# Reshaping a nanobody against a four-helix bundle

The target is a four-helix bundle protein from Candidatus Falkowbacteria, possibly one domain of a larger protein: MREERQQVNKKFMEQKEEKGHEKMIVWKSIEELDEIVREIPRKIPNHKHKMIDQLESSNDSTAANFVEGYYSGSLGEYIKFLKYSRRSCAEVFVRGRRVFNYGYIDKELFDRFEDRCIKTGYLIDQTRKSLEEKQARER

The starting binder is a 116-residue nanobody: EVQLVESGGGLVQAGGSLRLFCAASGFTVSDSIIAWLRQAPGKRREWVALISSANIKYYADSVKDRFTISRDNAKNTVSLQMNSLKPEDTAIYFCARMLDDGGVLWGQGTQVTVSS

Computed backbone of the complex, before any changes:
């Protein structure tokens, strides 16, 4: 598991060296997080409506904010929406950890969820930093 | 040639429905990330809906519960079903493909006009 995680991280770092490909790496990570998160509500008792709604809403917002920035056509707007997407991703992690702490999901699912949350947050932050550096140069 | 072509636009009364189609050529929609966007006169282009390569659907808050994005692999199209239309939905609607290199392939757009 540690070696498998290191191999996955190495693969991501190699892909980040391709300028155009970086945006697709971030989106694919958001999509993979979404796929993992969609497994979680099935494990939550149906009467826990607020827990389910909050997790699903923050997960949807992570993707929606990224997409809004991606298609904005404006560097400033893209940076703004990446900040929103990053905050939503942090909320996803907090909400999913709460589900785990309540005992509704097992450690295997939580470890997959946590790993993807960390990677997704990192990738969003790196993309934002790259765009902020570009914005500073264009001033 | 690689392109997207929108169709199905037109004039509709408020409260009505309309279905837009986005036809792809030169690639398949089955594993593509396709979005709908719109631009009203004098306003910036805004995102409306997206369907991922895994068929996960995302919507802007302004159209959630009224619009539905769908994929038809046999026809190589993506569609946007628009219900409960409002005058503020009046815009040119574009479909777009998120490209692997971080770029966007745009269609030419189709006009939707919602009269009060």
């Amino acid at each position: 598991m540690r070696e498998e995680r290191q191999q996955v991280n190495k693969k991501f770092m190699e892909q980040k060296e391709e300028k155009g490909h970086e945006k697709m790496i971030v989106w694919k990570s958001i999509e993979e997080l979404d796929e993992i998160v969609r497994e979680i509500p099935r494990k939550i008792p149906n009467h826990k409506h607020k827990m389910i709604d909050q997790l699903e809403s923050s997960n949807d917002s992570t993707a929606a904010n990224f997409v809004e920035g991606y298609y904005s056509g404006s560097l400033g707007e893209y940076i703004k929406f990446l900040k929103y997407s990053r905050r939503s991703c942090a909320e996803v992690f907090v909400r999913g950890r709460r589900v785990f702490n309540y005992g509704y999901i097992d450690k295997e699912l939580f470890d997959r969820f946590e790993d993807r949350c960390i990677k997704t947050g990192y990738l969003i932050d790196q993309t934002r930093k790259s765009l902020e550096e570009k914005q500073a140069r264009e001033r | 040639e690689v392109q997207l072509v929108e169709s199905g636009g037109g004039l509709v009364q408020a409260g009505g429905s309309l279905r837009l189609f986005c036809a792809a050529s030169g690639f398949t929609v089955s594993d593509s990330i396709i979005a709908w966007l719109r631009q009203a006169p004098g306003k910036r282009r805004e995102w409306v809906a997206l369907i991922s390569s895994a068929n996960i659907k995302y919507y802007a808050d302004s159209v959630k519960d009224r619009f539905t994005i769908s994929r038809d692999n046999a026809k190589n199209t993506v569609s946007l079903q628009m219900n409960s239309l409002k005058p503020e939905d009046t815009a040119i609607y574009f479909c777009a493909r998120m490209l692997d290199d971080g770029g966007v392939l745009w269609g030419q757009g189709t006009q939707v006009t919602v009269s009060s």

Residues are numbered sequentially along each chain, with no antibody scheme. The nanobody lies across two target helices. One presents M24, W27 and the acidic E31 and D34, while the other offers a largely nonpolar stretch of A63, A64, V67, Y70 and Y71.

All structures and binding effects here come from computation, not experiment. Mutations always refer to the binder, and each mutant is compared with the parent sequence, the best design up to that point.

## 1. L50G and D101G

L50G with D101G is a probable severe impairment. In the parent, L50 of CDR2 rests against target W27 and V67, while D101 of CDR3 only grazes target G20 and M24. The mutant cannot be placed reliably on the target. Glycine may leave a hydrophobic cavity at 50 and loosen the loop at 101, but the two effects cannot be separated.

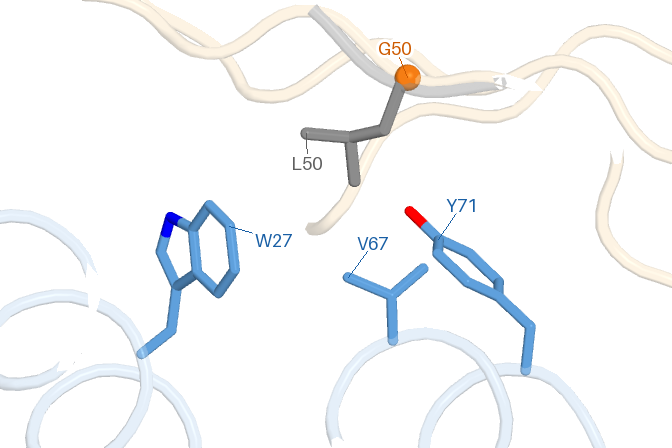
L50G near target W27, V67 and Y71, laid onto the parent's pose, with the old side chain gray, the new one orange and target residues blue. Each close-up shows one of several predicted models, with close polar atoms joined by dashes; some don't hold up in repeat predictions, and the text doesn't count them.

## 2. Y58I

If Y58I is introduced, binding is predicted to weaken sharply. The CDR2 tyrosine lies against target W27, D34 and A63 and hydrogen-bonds to D34. Isoleucine has neither its reach nor its hydroxyl, and no dependable binding geometry emerges. This parent appears to rely on the tyrosine.

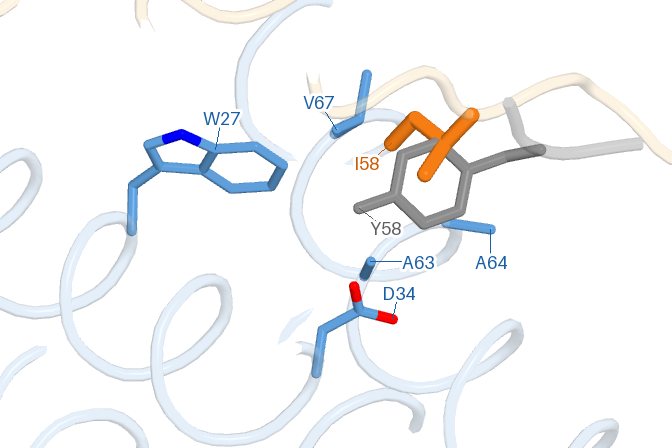
Y58I beside target W27, D34, A63, A64 and V67.

## 3. L99F and D101E

When L99F and D101E are applied, modelled binding should weaken. Both CDR3 residues are peripheral: L99 brushes target M24 and Y70, and D101 brushes G20 and M24. Both replacements are larger and leave the complex uncertain, but such light contacts do not explain the loss.

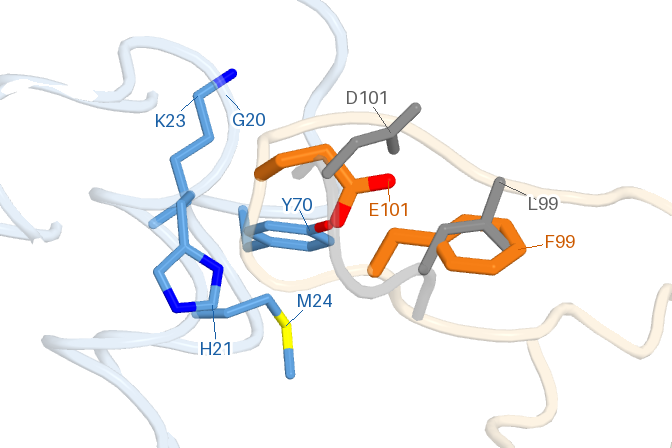
L99F and D101E laid onto the parent's pose, near target G20, K23, M24 and Y70.

## 4. I33T

Predicted affinity for the I33T mutant goes up. In CDR1, I33 meets target W27 through nonpolar contact alone. Threonine, also branched at its beta carbon, keeps that contact and adds a hydrogen bond to W27. Its hydroxyl probably suits a spot where the tryptophan offers a polar NH as well as a ring. This mutant becomes the parent sequence.

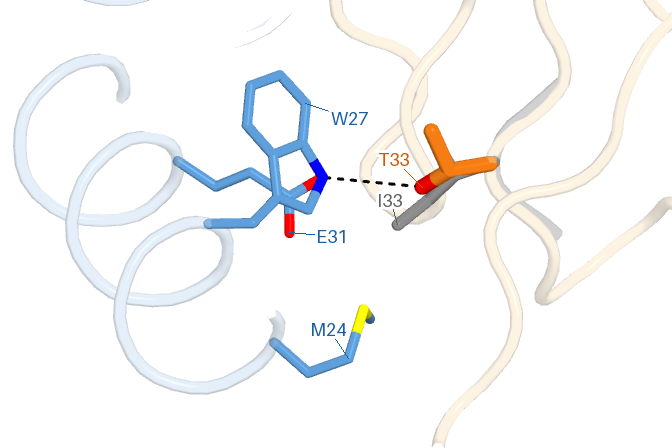
I33T beside target M24, W27 and E31.

## 5. I56R and M98R

Binding-wise, the I56R and M98R mutant is predicted to be badly impaired. In CDR2, I56 leans on target D34. Arginine forms a salt bridge there but also approaches the positive target R38. In CDR3, M98 nestles among target W27, Y70 and Y71, whereas arginine loses Y71 and hydrogen-bonds to the target K23 backbone. Binder R44 also comes close to target K80. Repulsion and a charge among aromatic rings may together outweigh the new bonds.

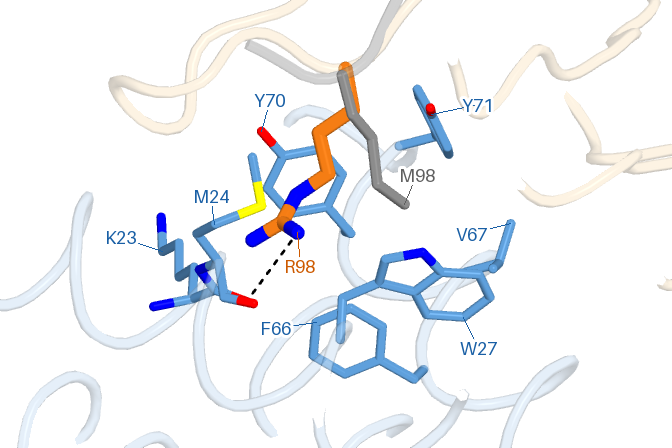
M98R among target K23, W27, Y70 and Y71.

## 6. L50F and A54P

L50F with A54P is a probable impairment. F50 touches target W27 and V67, just as leucine does. Also in CDR2, P54 presses on target E31, which alanine only skims. Meanwhile binder S52 loses its hydrogen bond to E31, and binder Y58 leaves W27. Either the bulkier ring or the rigid proline could be displacing its neighbours.

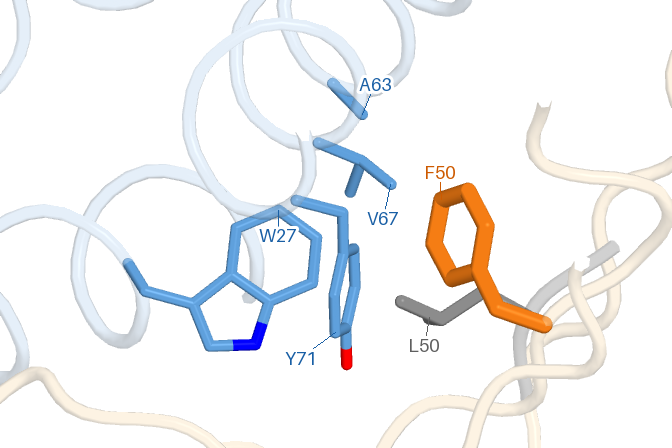
L50F beside target W27, A63, V67 and Y71.

## 7. I56G and V104T

If I56G and V104T are introduced, binding is expected to improve. Position 56 largely gives up its contact with target D34, and position 104 in CDR3 draws back from target Y70 and Y71.

The gains lie elsewhere. Binder A54 now rests on target E35 and makes a backbone hydrogen bond to R38, and framework W47 reaches target Y71, although binder S52 loses its bond to E31. Glycine may let CDR2 settle differently, but neither mutation can be credited alone. Both are carried forward.

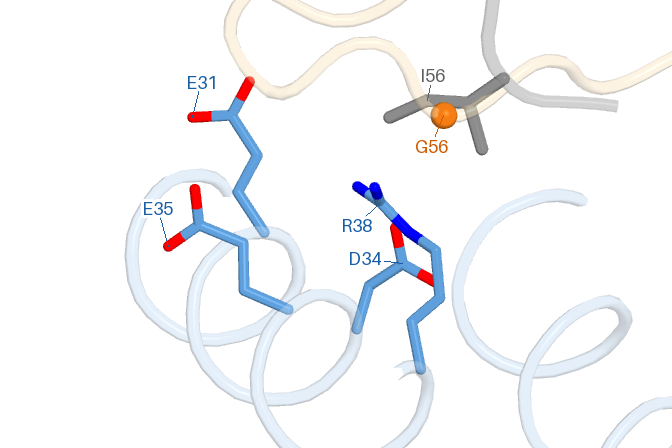
I56G near target E31, D34, E35 and R38.

## 8. D100A and G102R

When D100A and G102R are applied, predicted binding should weaken greatly. In CDR3, D100 makes only glancing contact with target M24, but the G102 backbone hydrogen-bonds to target Y70. The mutant has no trustworthy placement. Arginine may crowd a turn suited to glycine, though losing the aspartate could also matter.

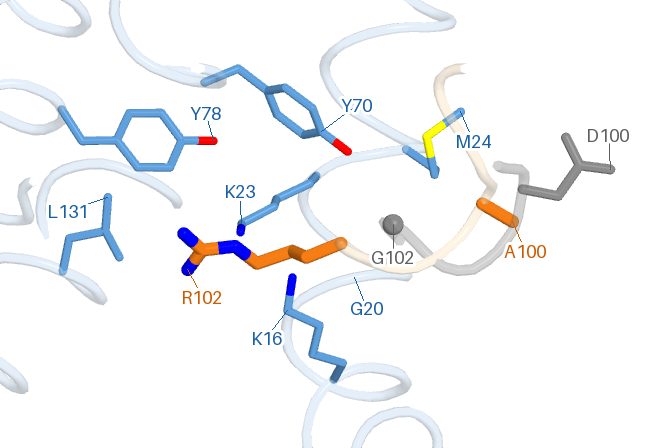
D100A and G102R laid onto the parent's pose, near target K23, M24 and Y70.

## 9. Y58N

Predicted affinity for the Y58N mutant goes down steeply. Here Y58 hydrogen-bonds to target D34 and lies against D60 and A63. With asparagine, the arrangement of the complex is unresolved. Its short, polar side chain probably replaces neither the tyrosine's reach nor its nonpolar surface.

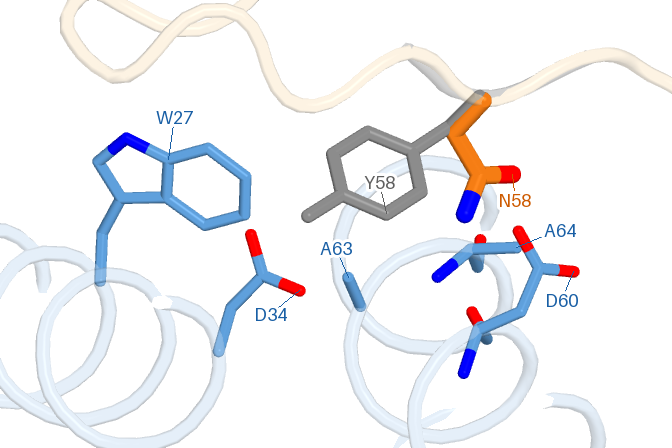
Y58N laid onto the parent's pose, near target D34, D60 and A63.

## 10. L50M and L99F

Binding-wise, the L50M and L99F mutant is computed to be much worse. L50 sits against target W27 and V67, while L99 hardly meets target M24. Although both positions stay hydrophobic, no reliable complex results. Shape may matter at 50, but L99F also appears in the weakened mutant 3 and could be responsible.

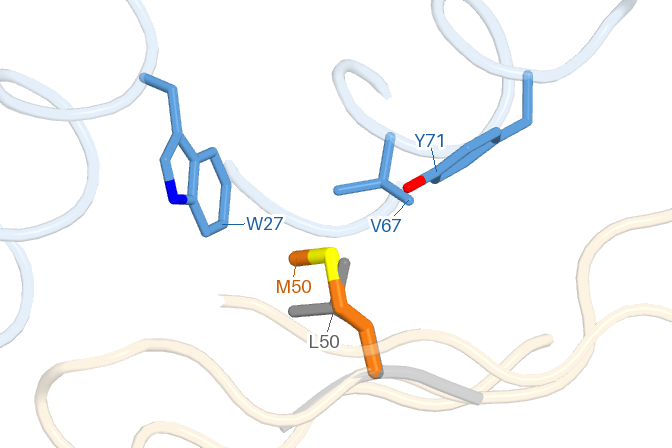
L50M beside target W27, V67 and Y71.

## 11. S52K and L99D

S52K with L99D is a probable major impairment. The small S52 of CDR2 lies against target E31, and L99 is at the fringe of target M24. Lysine might seem a match for the glutamate, yet the mutant finds no convincing fit. There may be too little room for it, or aspartate may disturb CDR3.

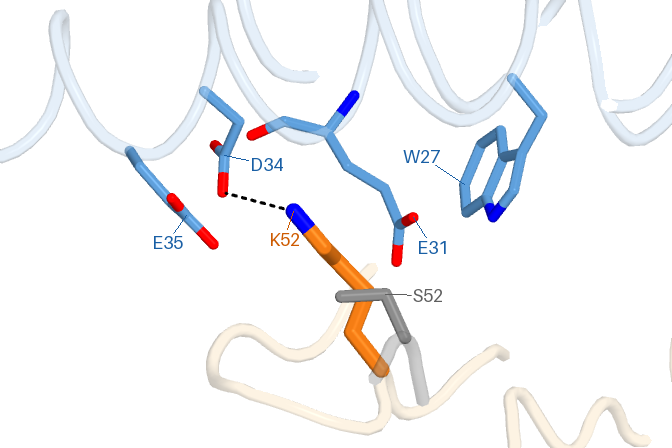
S52K near target W27, E31, D34 and E35.

## 12. K57T and Y58I

If K57T and Y58I are introduced, binding is predicted to improve. In CDR2, K57 brushes target D60, while threonine makes no lasting contact. I58 gives up the tyrosine's hydrogen bond to target D34 and settles on A63, A64 and V67, a nonpolar patch suited to an aliphatic side chain.

The whole nanobody shifts. Framework Q39 and R45 now lie against target F12, and Q39 hydrogen-bonds to target Q15, while binder W47 leaves target Y71. The same Y58I is strongly unfavorable in mutant 2, so its effect seems to depend on K57T, the mutations already adopted, or both. This mutant becomes the parent sequence.

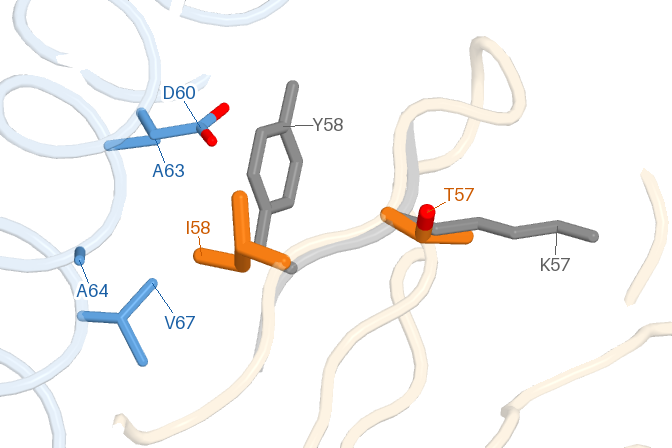
K57T and Y58I near target D60, A63, A64 and V67, with the old binder laid onto the new pose.

## 13. A54W

When A54W is applied, modelled binding should weaken. A54 rests on target E35, with a backbone hydrogen bond to R38. Tryptophan trades that bond for one to target D34 and spreads over D34, E35 and R38. However, binder Q39 and R45 lose their hold on target F12 and Q15. Local bulk apparently costs a distant patch.

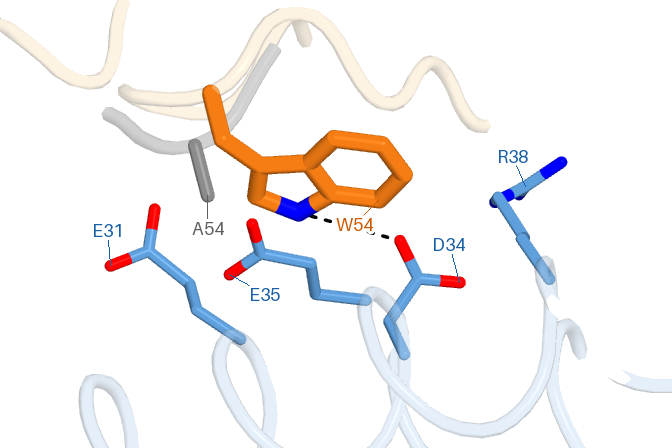
A54W beside target E31, D34, E35 and R38.

## 14. M98L

Predicted affinity for the M98L mutant falls sharply. M98 fits among target M24, W27, Y70 and Y71, and with leucine the nanobody has no well-defined position. Hydrophobicity alone seems insufficient: this pocket probably favors methionine's long, flexible, unbranched chain.

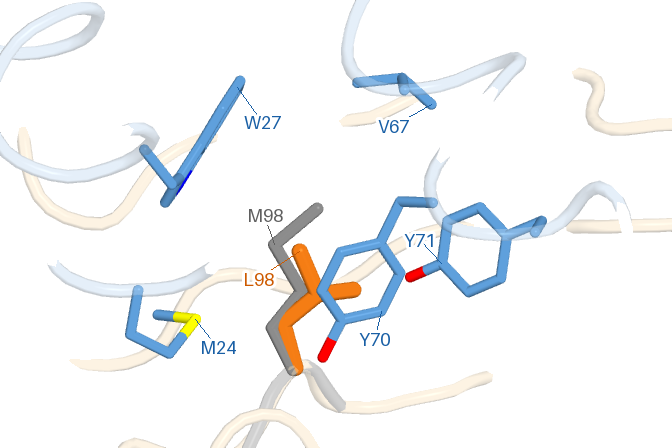
M98L laid onto the parent's pose, among target M24, W27, Y70 and Y71.

## 15. A54N and T104L

Binding-wise, the A54N and T104L mutant is expected to be severely impaired. N54 moves from target E35 to E31, adding hydrogen bonds to the E31 backbone and to R38. L104 returns to target Y70 and Y71 but lacks the parent's backbone hydrogen bond to target E17. The nanobody shifts, bringing its L99 onto target M13 and breaking the framework contacts with F12 and Q15. The local gains apparently cannot make up for these losses.

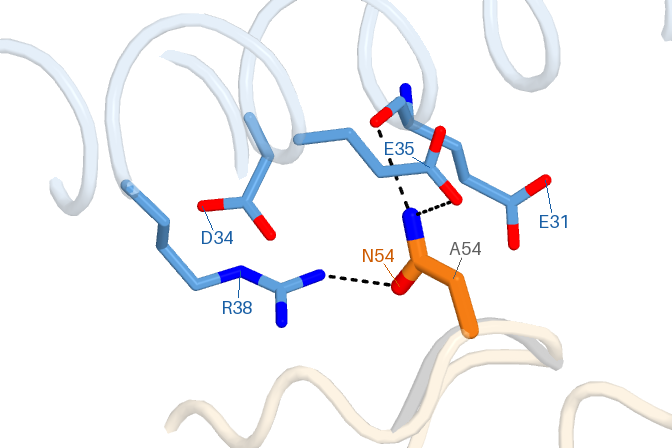
A54N near target E31, D34, E35 and R38, with the old binder laid onto the new pose.

## 16. N55G and T104V

N55G with T104V is a probable large impairment. In CDR2, glycine loses the faint contact of N55 with target R38. Restoring valine at 104 again exchanges the bond to target E17 for contact with Y70 and Y71, and the framework again releases target F12 and Q15. The resemblance to mutant 15 suggests that threonine supports the parent's orientation, although neither mutant isolates it.

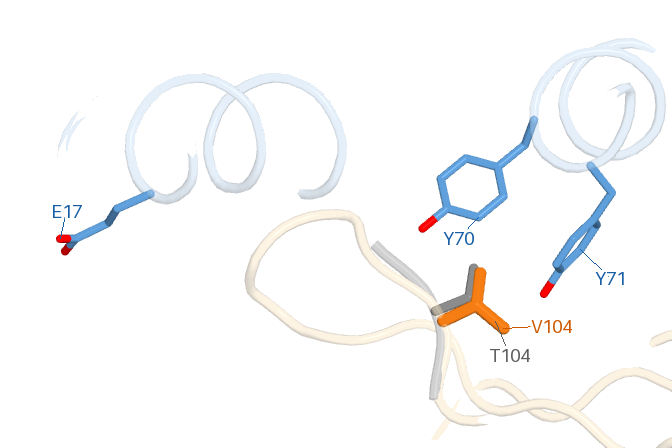
T104V near target E17, Y70 and Y71.

## 17. M98F and G103I

If M98F and G103I are introduced, binding is predicted to weaken drastically. M98 occupies the pocket of target M24, W27, Y70 and Y71, and the G103 backbone in CDR3 hydrogen-bonds to Y70. The mutant cannot be positioned with any certainty. A rigid ring may fit the pocket poorly, and isoleucine may restrict the backbone shape that glycine allows.

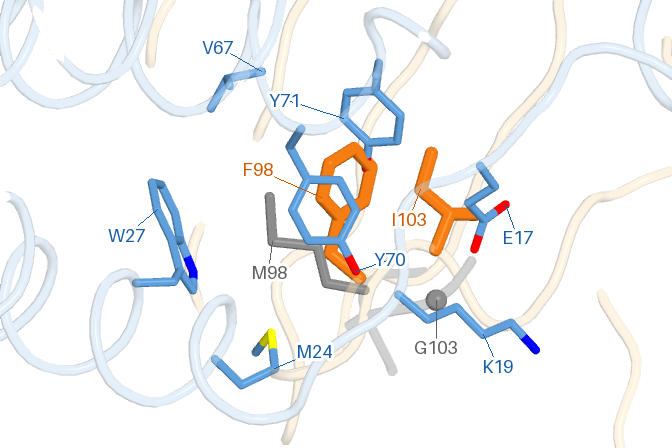
M98F and G103I laid onto the parent's pose, near target M24, W27, Y70 and Y71.

## 18. A96N and M98F

When A96N and M98F are applied, computed binding should weaken. At the base of CDR3, A96 scarcely reaches target Y71, whereas asparagine lies against it and forms a hydrogen bond. F98 keeps target W27, Y70 and Y71 and gains F66 and V67, but loses M24. The nanobody shifts, putting its W47 on target Y71 and its L99 on K23 and M24. Once more the framework leaves target F12 and Q15, which may outweigh the gains.

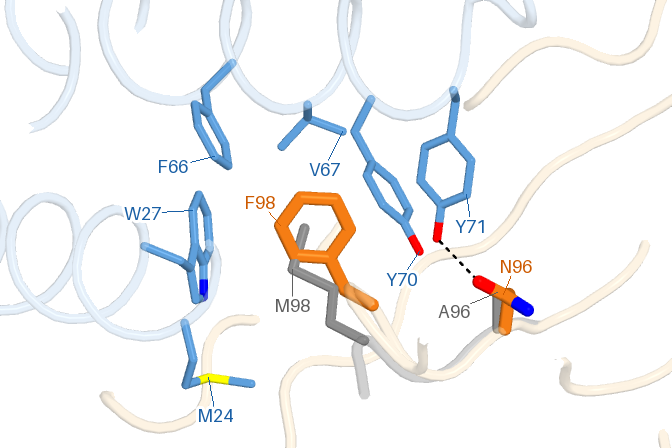
A96N and M98F among target M24, W27, F66, V67, Y70 and Y71.

## What this target wants from a binder

The best design is mutant 12, carrying I33T, I56G, K57T, Y58I and V104T. It has a confidently modelled interface and is predicted to bind far better than the starting nanobody.

Its sequence is: EVQLVESGGGLVQAGGSLRLFCAASGFTVSDSTIAWLRQAPGKRREWVALISSANGTIYADSVKDRFTISRDNAKNTVSLQMNSLKPEDTAIYFCARMLDDGGTLWGQGTQVTVSS

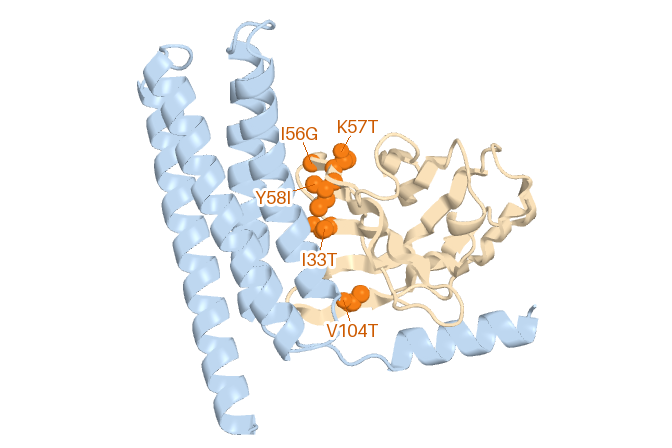
The final complex, with the target pale blue, the binder pale orange and side chains that differ from the start shown as orange spheres.

The predictions favor a closely fitted hydrophobic center. Binder M98 fills the pocket of target M24, W27, Y70 and Y71, and even leucine is a poor substitute. Binder L50 covers target W27 and V67, and in the final background I58 suits target A63, A64 and V67.

Around that center, they favor small residues and hydrogen bonds. Binder T33 bonds to target W27 and E31, S53 to E31, and the A54 backbone to R38, with glycine nearby at 56. In CDR3, the G102 and G103 backbones bond to target Y70 and the T104 backbone to E17, while D101 forms a salt bridge with target K19.

The framework also carries the interface. Binder W47 lies on target A64, V67 and E68, while L37, Q39, R45, F94 and W106 gather around target F12. Every mutant that loses the Q39 and R45 contacts has weaker predicted binding, whatever it gains locally.

The predictions argue against bulk at binder position 54 and against replacing M98. Less firmly, because those mutations come in pairs, they disfavor changing L50 or L99, enlarging the CDR3 glycines, and adding long positive side chains at 52 or 56. As Y58I shows, these preferences can depend on the rest of the sequence.